The starting design, a 63-residue minibinder, lay against the ribonuclease P protein component from Piscirickettsiaceae, using its second helix and a C-terminal tail that included a short strand.

Target sequence: MASRQNADSPDKPEDASAAQAAQSQTAECASGLLDYDALLAGETFPKALRLRKPGEFRHVFANATRFANRHWTFLVRENGLPIPRMGLAIARKQAGKAHDRNRIKRIARECFRKQKRALVGYDIVILARQGVADVDNATLVRSFEHLVRKIRKHFQTKDTQ

Starting design: MELEEIIELLRELKENGPSPDLVQIATARLYIRRDIMSKEDKELADSLYSRFNVPSDFDFEFD

Backbone model:
């Protein structure tokens, strides 16, 4: 089994069966067995669209394009899949109390699941910047949407030449 | 040599002070490696947090 390929490159090849080995349909997406239309339907956030294992996060960190504004930092890396995937990296000291961290996570997940079709093809790690615990929901939502637009513009421009 | 690169980036960011965002990213990147670090590498990382006045109790929830 030669599932790992990236000895010469910082970009780890998509070993779909290992990288998504949780019970999720996303592991099978990478192997070509999953229903991508079902994963992208509506405003759900199935496990297949989540980054969960430490290696998946490390993969993004190793070679990401950074998009940031006042409230959020998105680290974005092409994944070679017909789906987006998102994970959160929330600093405990910087995001306030536990209920504040849970609020921030909920906002990020809600925004992502509503906009997931706009982010197809990318793995995204989201960090909350210092001070977000004191910011109201509507402002955090608009701030999130602003970065999604920046991501789309950035990669759309590279594609059109 | 990714660990050494992350540590050097952290030193540069702390000394040259470009933004707290980049420091946060570097520390998150270092933190997510902790499960694959040797005891010696963990001690090195911890000593560098102290040396460069990065909060030693700084951690992340990955979710």
């Amino acid at each position: 089994m030669a599932s790992r390929q990236n000895a010469d490159s910082p970009d780890k090849p998509e070993d779909a069966s290992a990288a998504q080995a949780a019970q999720s349909q996303t592991a099978e997406c990478a192997s070509g067995l999953l229903d991508y239309d079902a994963l992208l339907a509506g405003e759900t956030f199935p496990k297949a669209l989540r980054l969960r294992k430490p290696g998946e996060f490390r993969h993004v960190f190793a070679n990401a394009t950074r998009f940031a504004n006042r409230h959020w930092t998105f680290l974005v890396r092409e994944n070679g899949l017909p789906i987006p995937r998102m994970g959160l990296a929330i600093a405990r000291k910087q995001a306030g109390k536990a209920h504040d961290r849970n609020r921030i996570k909920r906002i990020a997940r809600e925004c992502f699941r509503k906009q997931k079709r706009a982010l197809v093809g990318y793995d995204i790690v989201i960090l909350a910047r210092q001070g977000v615990a004191d910011v109201d929901n509507a402002t955090l939502v608009r701030s999130f949407e602003h970065l999604v637009r920046k991501i789309r513009k950035h990669f759309q421009t590279k594609d059109t030449q | 040599m990714e660990l050494e690169e992350i540590i050097e980036l952290l030193r540069e960011l702390k000394e040259n002070g470009p933004s707290p965002d980049l420091v946060q990213i570097a520390t998150a990147r270092l933190y997510i490696r902790r499960d694959i670090m040797s005891k010696e590498d963990k001690e090195l990382a911890d000593s560098l947090y102290s040396r460069f006045n990065v909060p030693s109790d700084f951690d992340f929830e990955f979710d």

Along the binder's second helix, D21 paired with target R66 and R129, Q24 hydrogen-bonded to target Q94, and A28, R29 and I32 gathered around target F61. In the tail, F58, F60 and F62 covered target A91, A89 and F57, while E61 and D63 formed salt bridges with target K105 and R109. All structures and binding outcomes here were predicted by computer, with nothing measured. Each mutant was made from the best design so far, called the baseline.

The first mutant, R to L at position 29 and F to T at position 58, was strongly disfavored by the calculation. R29 had rested on target F61, and F58 on target A91. No reliable pose emerged, perhaps because the shorter side chains covered those nonpolar surfaces poorly.

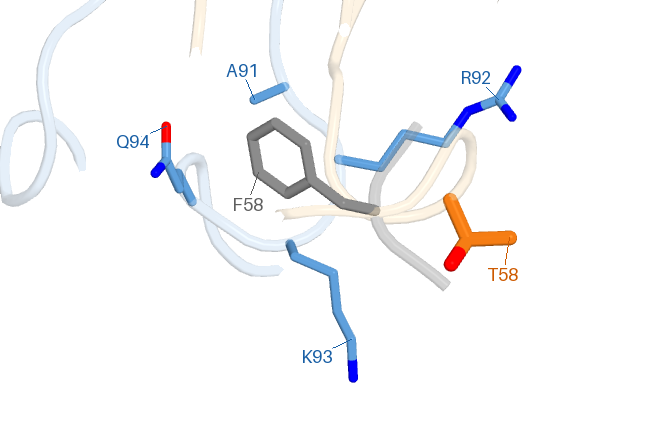
F to T at position 58, overlaid on the earlier pose, with the old side chain gray, the new orange, and target A91 through Q94 blue. Dashes in these pictures mark polar contacts in a single prediction; the description keeps to bonds found in a majority of the models.

Changing Q to D at position 24, D to N at position 35 and F to E at position 60 was predicted to be very damaging. The binder could not be placed with confidence. Plausibly it missed Q24's hydrogen bonds, D35's salt bridge with target R58, or F60's nonpolar cover of target A89.

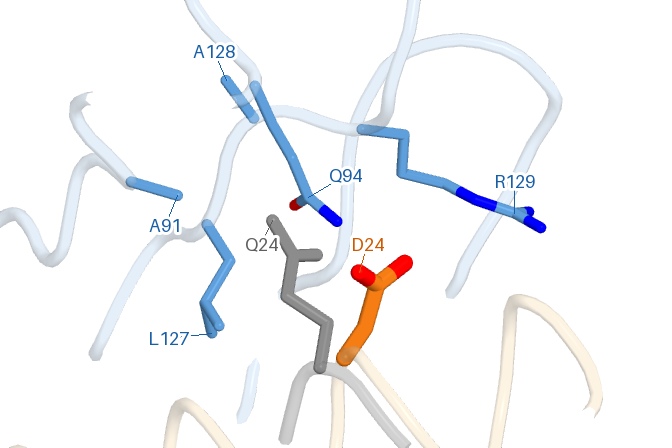
Q to D at position 24, overlaid near target Q94, L127 and A128.

A much weaker binder was expected from R to I at position 29, I to V at position 36, E to Q at position 61 and D to N at position 63. Its pose was uncertain. The helix mutations shortened side chains that had touched target F61 and R58, while the tail mutations removed the charges paired with target K105 and R109.

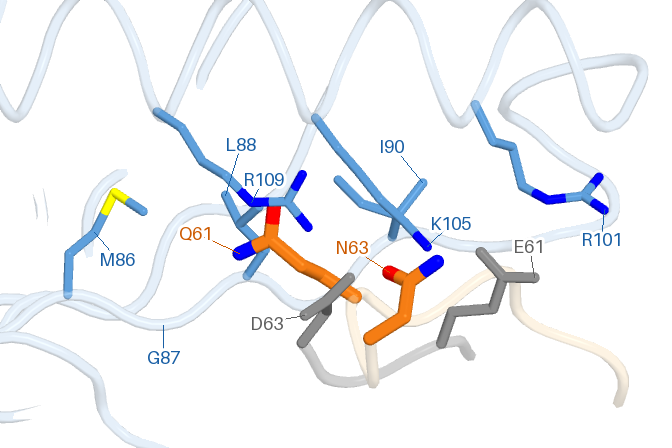
E to Q at position 61 and D to N at position 63, overlaid near target K105 and R109.

Next came E to S at position 2, F to S at position 60 and E to A at position 61, which the calculation heavily disfavored. No dependable pose was found. E2 had only grazed target A62, so losing the ring against target A89 and the charge beside target K105 seemed likelier causes.

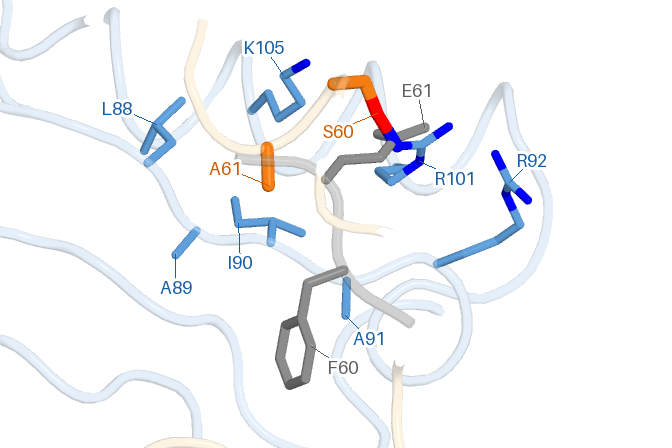
E to A at position 61 and F to S at position 60, near target A89 and K105.

E to D at position 61 with F to V at position 62 was predicted to be advantageous and became the baseline. D61 kept the salt bridge to target K105, added another to target R109, and formed a backbone hydrogen bond with target L88. V62 touched target R52 and P54 as well as F57. The smaller side chains may have let the tail settle closer.

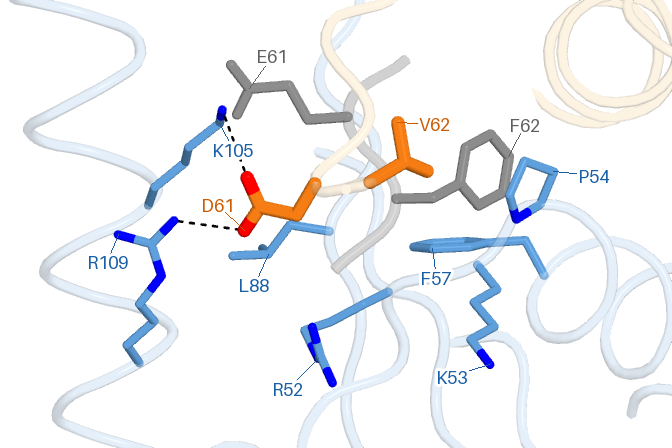
E to D at position 61 and F to V at position 62 in the new pose, near target F57, L88 and R109.

The combination of L to Q at position 22, Q to V at position 24 and F to L at position 58 was sharply disfavored, leaving no trustworthy pose. L22 had leaned on target R66, and F58 on target A91. Valine could not reproduce Q24's hydrogen bonds to target Q94 and A128, though no single cause was isolated.

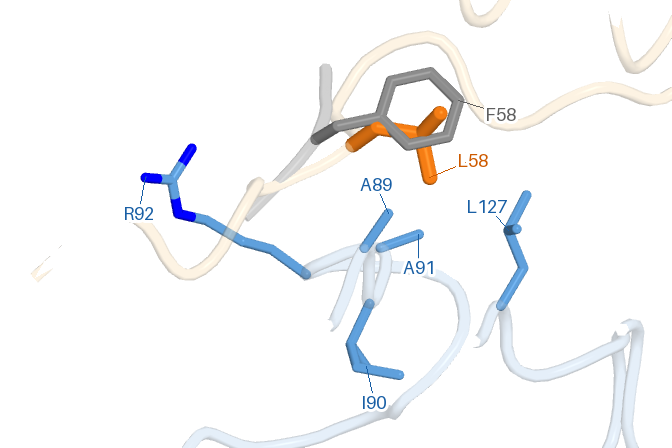
F to L at position 58, beside target A91 and R92.

With I to K at position 25 and D to E at position 61, predicted binding was far weaker and the placement unresolved. I25 had nestled among target F61, R66, T73 and L75, where lysine would probably bury a charge near an arginine. The reversion at position 61 may also have undone the tail's new contacts.

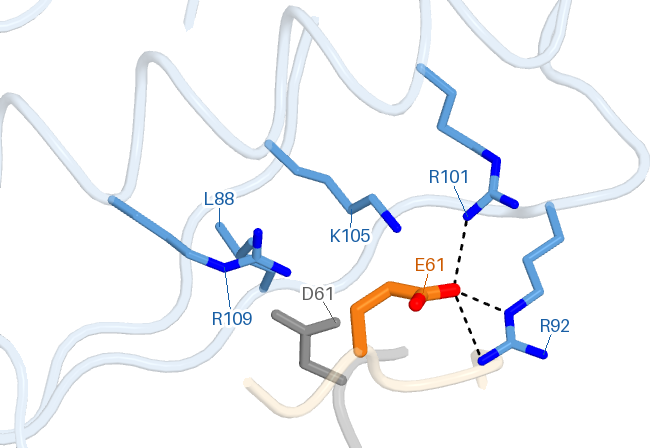
D to E at position 61, near target L88, K105 and R109.

D to E at position 21, R to Y at position 29, R to S at position 33 and P to D at position 55 were together favored by the calculation and carried forward. Y29 spread across target R58, F61 and A62, where arginine had touched only F61. E21 kept just the salt bridge to target R66, S33 drew back from target R58, and D55 stayed against target K93. Broader aromatic packing and less positive charge plausibly suited this basic target.

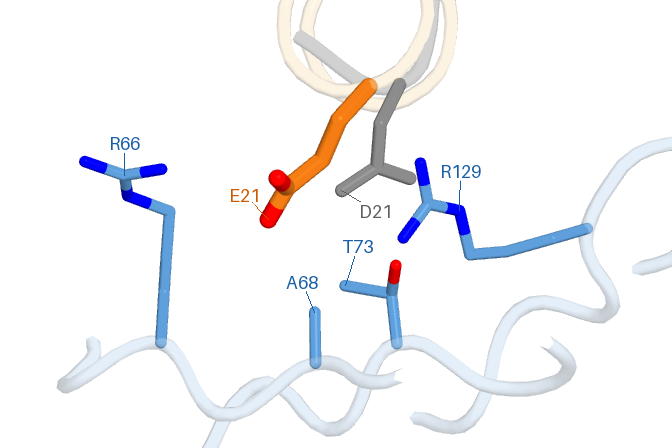
D to E at position 21, near target R66, T73 and R129.

A mutant carrying E to Y at position 5, Y to W at position 29, D to E at position 59 and V to A at position 62 was predicted to be severely damaging to binding. W29 lost contact with target R58, and the binder's A62 no longer reached target F57. E59 retained salt bridges to target R101 and K105, and Y5 scarcely met the target, making lost packing the likelier explanation.

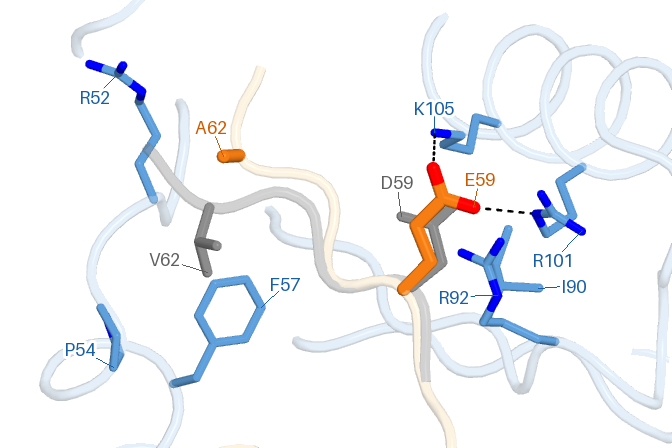
D to E at position 59 and V to A at position 62, near target F57, R101 and K105.

E to Q at position 2, Q to L at position 24 and D to E at position 59 were predicted to be tolerated, and the baseline stood. Q2 stayed off the interface, and E59 preserved the aspartate's contacts. L24 gave up hydrogen bonds but lay against target L127 and R129, suggesting that packing could compensate there.

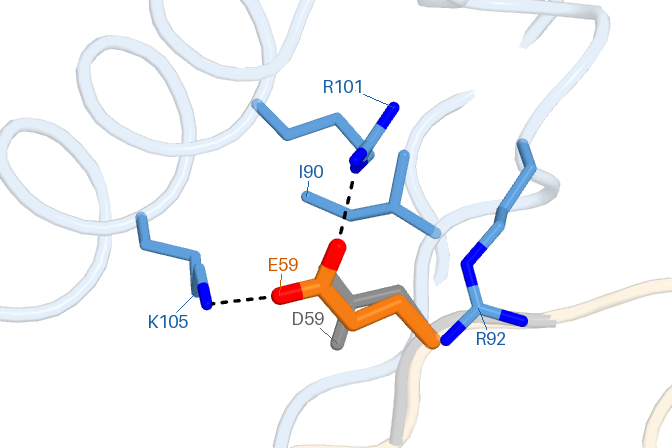
D to E at position 59, near target I90, R92, R101 and K105.

Introducing E to L at position 12, V to I at position 54 and V to L at position 62 gave a new baseline, expected to be a stronger binder. Of these residues, only L62 steadily touched the target, meeting its K53, P54 and F57, where valine had met its R52 and F57. Leucine's longer reach may have filled that patch better.

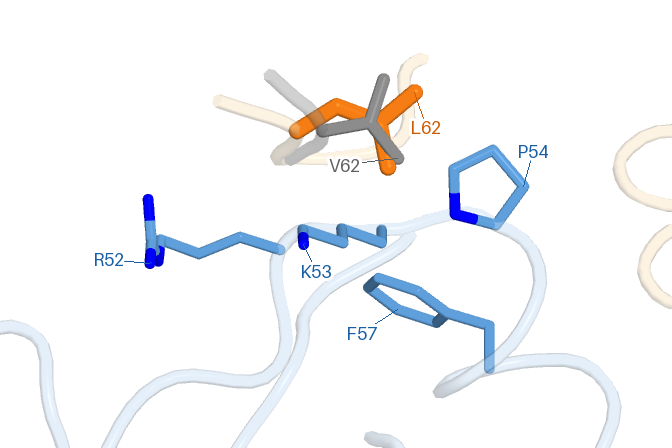
V to L at position 62, beside target R52, K53, P54 and F57.

L to I at position 48, S to E at position 50 and D to E at position 57 left the prediction essentially unchanged and were not kept. The first two sat in the binder's third helix without lasting target contacts. E57 held target R92 through both backbone and charge, as aspartate had.

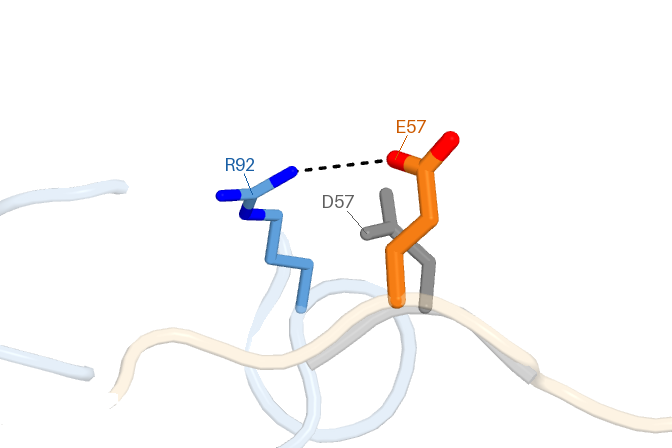
D to E at position 57, beside target R92.

M to P at position 1, P to A at position 18 and F to I at position 58 were predicted to be advantageous, and all entered the baseline. P1 gained contact with target A62, while A18 remained off the interface. I58 covered target A89 as well as A91. Isoleucine's preference for strands may have helped, although its effect was not tested alone.

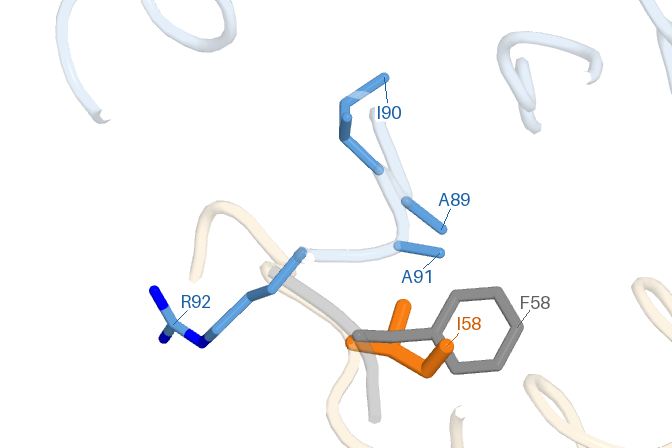
F to I at position 58, near target A89 and A91.

For D to Q at position 41, L to I at position 48 and D to E at position 57, the calculation was indifferent, so the baseline stayed. Neither third-helix position engaged the target, and E57 again kept the backbone hydrogen bond and salt bridge to target R92. Either acid apparently served there.

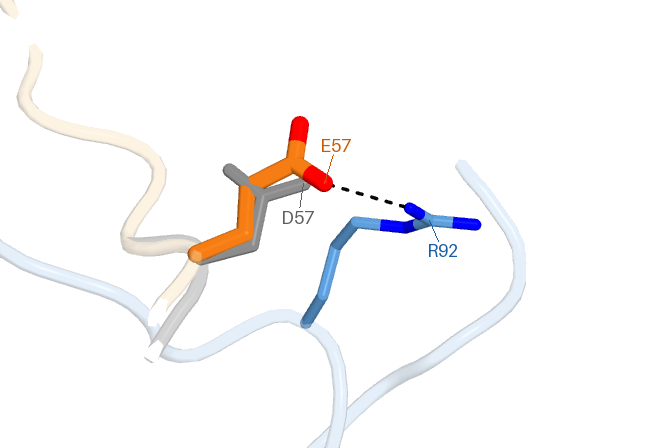
D to E at position 57, with target R92.

The mutant with P to F at position 1, Y to I at position 29 and D to W at position 55 was expected to be a far weaker binder. Although F1 added contact with target R58, I29 retained only target F61, and W55 lost target K93. Narrower helix packing and the loss of an acid could both have contributed.

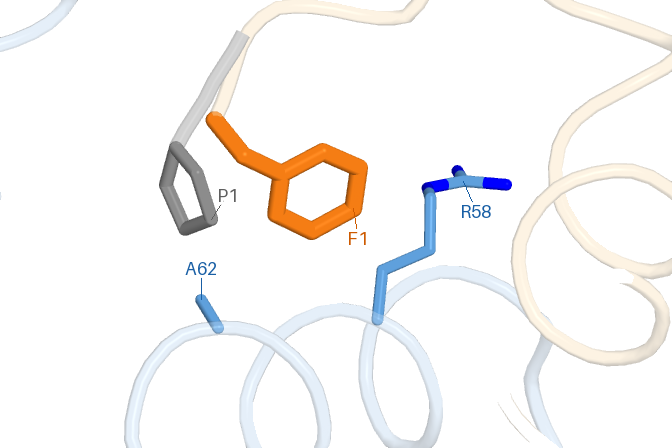
P to F at position 1, near target R58 and A62.

E to K at position 21, I to P at position 32, D to R at position 35 and D to V at position 57 were predicted to be highly damaging. No convincing pose remained. The mutations removed acids paired with target R66, R58 and R92, and proline probably distorted the helix where I32 had met target P54, F57 and F61.

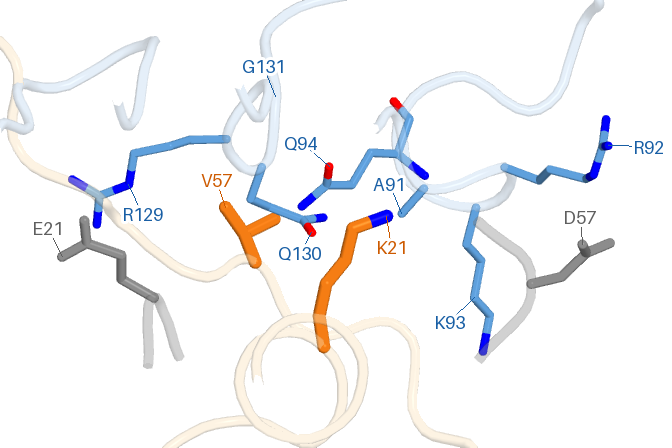
E to K at position 21 and D to V at position 57, overlaid near target R92 and R129.

Pairing Y to Q at position 31 with E to A at position 43 was strongly disfavored. Neither position had steady target contacts before or after, so direct contacts did not explain this. Elsewhere, Q24 lost its bond to target Q94 and Y29 left target A62, possibly reflecting a shifted helix.

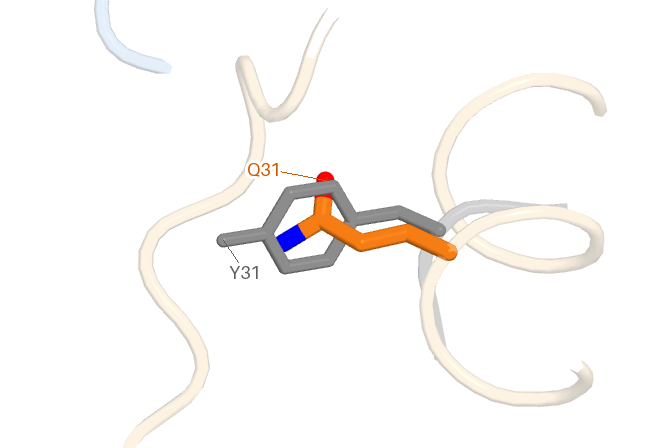
Y to Q at position 31, with no target residue close enough to draw.

E to D at position 21, S to N at position 33, D to E at position 57 and I to F at position 58 were expected to yield a weaker binder. N33 gained a hydrogen bond to target R58, F58 added target I90, and E57 still held target R92. However, D21 lost the hydrogen bond to target T73, Y29 left target R58 and A62, and I32 left target F57. These helix losses may have outweighed the gains.

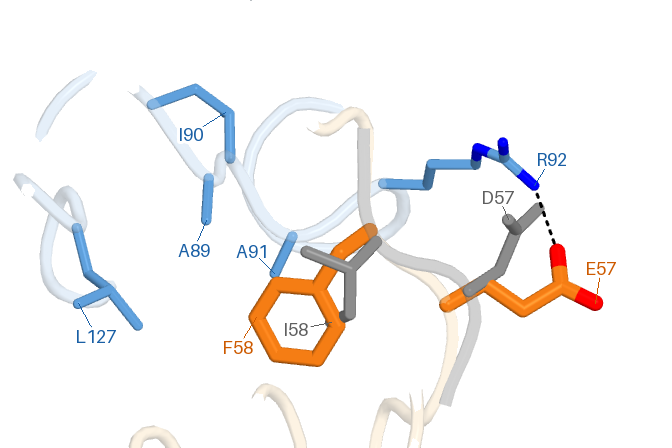
I to F at position 58 and D to E at position 57, near target A89 through R92.

The best design overall was the baseline that acquired P1, A18 and I58. It was predicted to bind far better than the start, with a confidently modelled interface.

Final design: PELEEIIELLRLLKENGASPELVQIATAYLYISRDIMSKEDKELADSLYSRFNIDSDIDFDLD

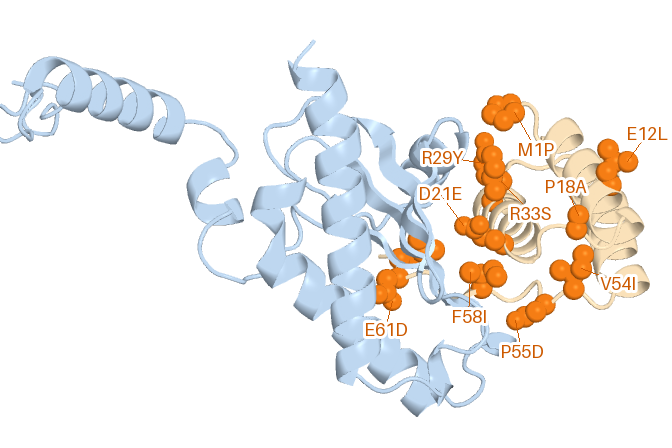
The whole final complex, with the target pale blue, the binder pale orange and side chains differing from the start as orange spheres.

Taken together, the predictions favored a nonpolar helix face flanked by acids. Binder I25, A28, Y29 and I32 surrounded target F61, with tyrosine covering more than the other residues tried at position 29. E21 and D35 paired with target R66 and R58, while position 24 accepted hydrogen-bonding glutamine or nonpolar leucine.

In the tail, the predictions favored alternating side chains. Acids at binder positions 57, 59, 61 and 63 met target R92, R101, K105, R109 and R52, while their backbones hydrogen-bonded to the target's. Either acid was tolerated at 57 and 59, whereas the improved designs all carried aspartate at 61. Between them, hydrophobic I58, F60 and L62 covered target A91, A89 and F57. Because mutations always came in groups, the warnings remained inferences: avoid neutralizing or reversing interface acids, putting charged or very small residues at nonpolar sites, placing proline in the binding helix, and assuming that residues without target contacts are free to change.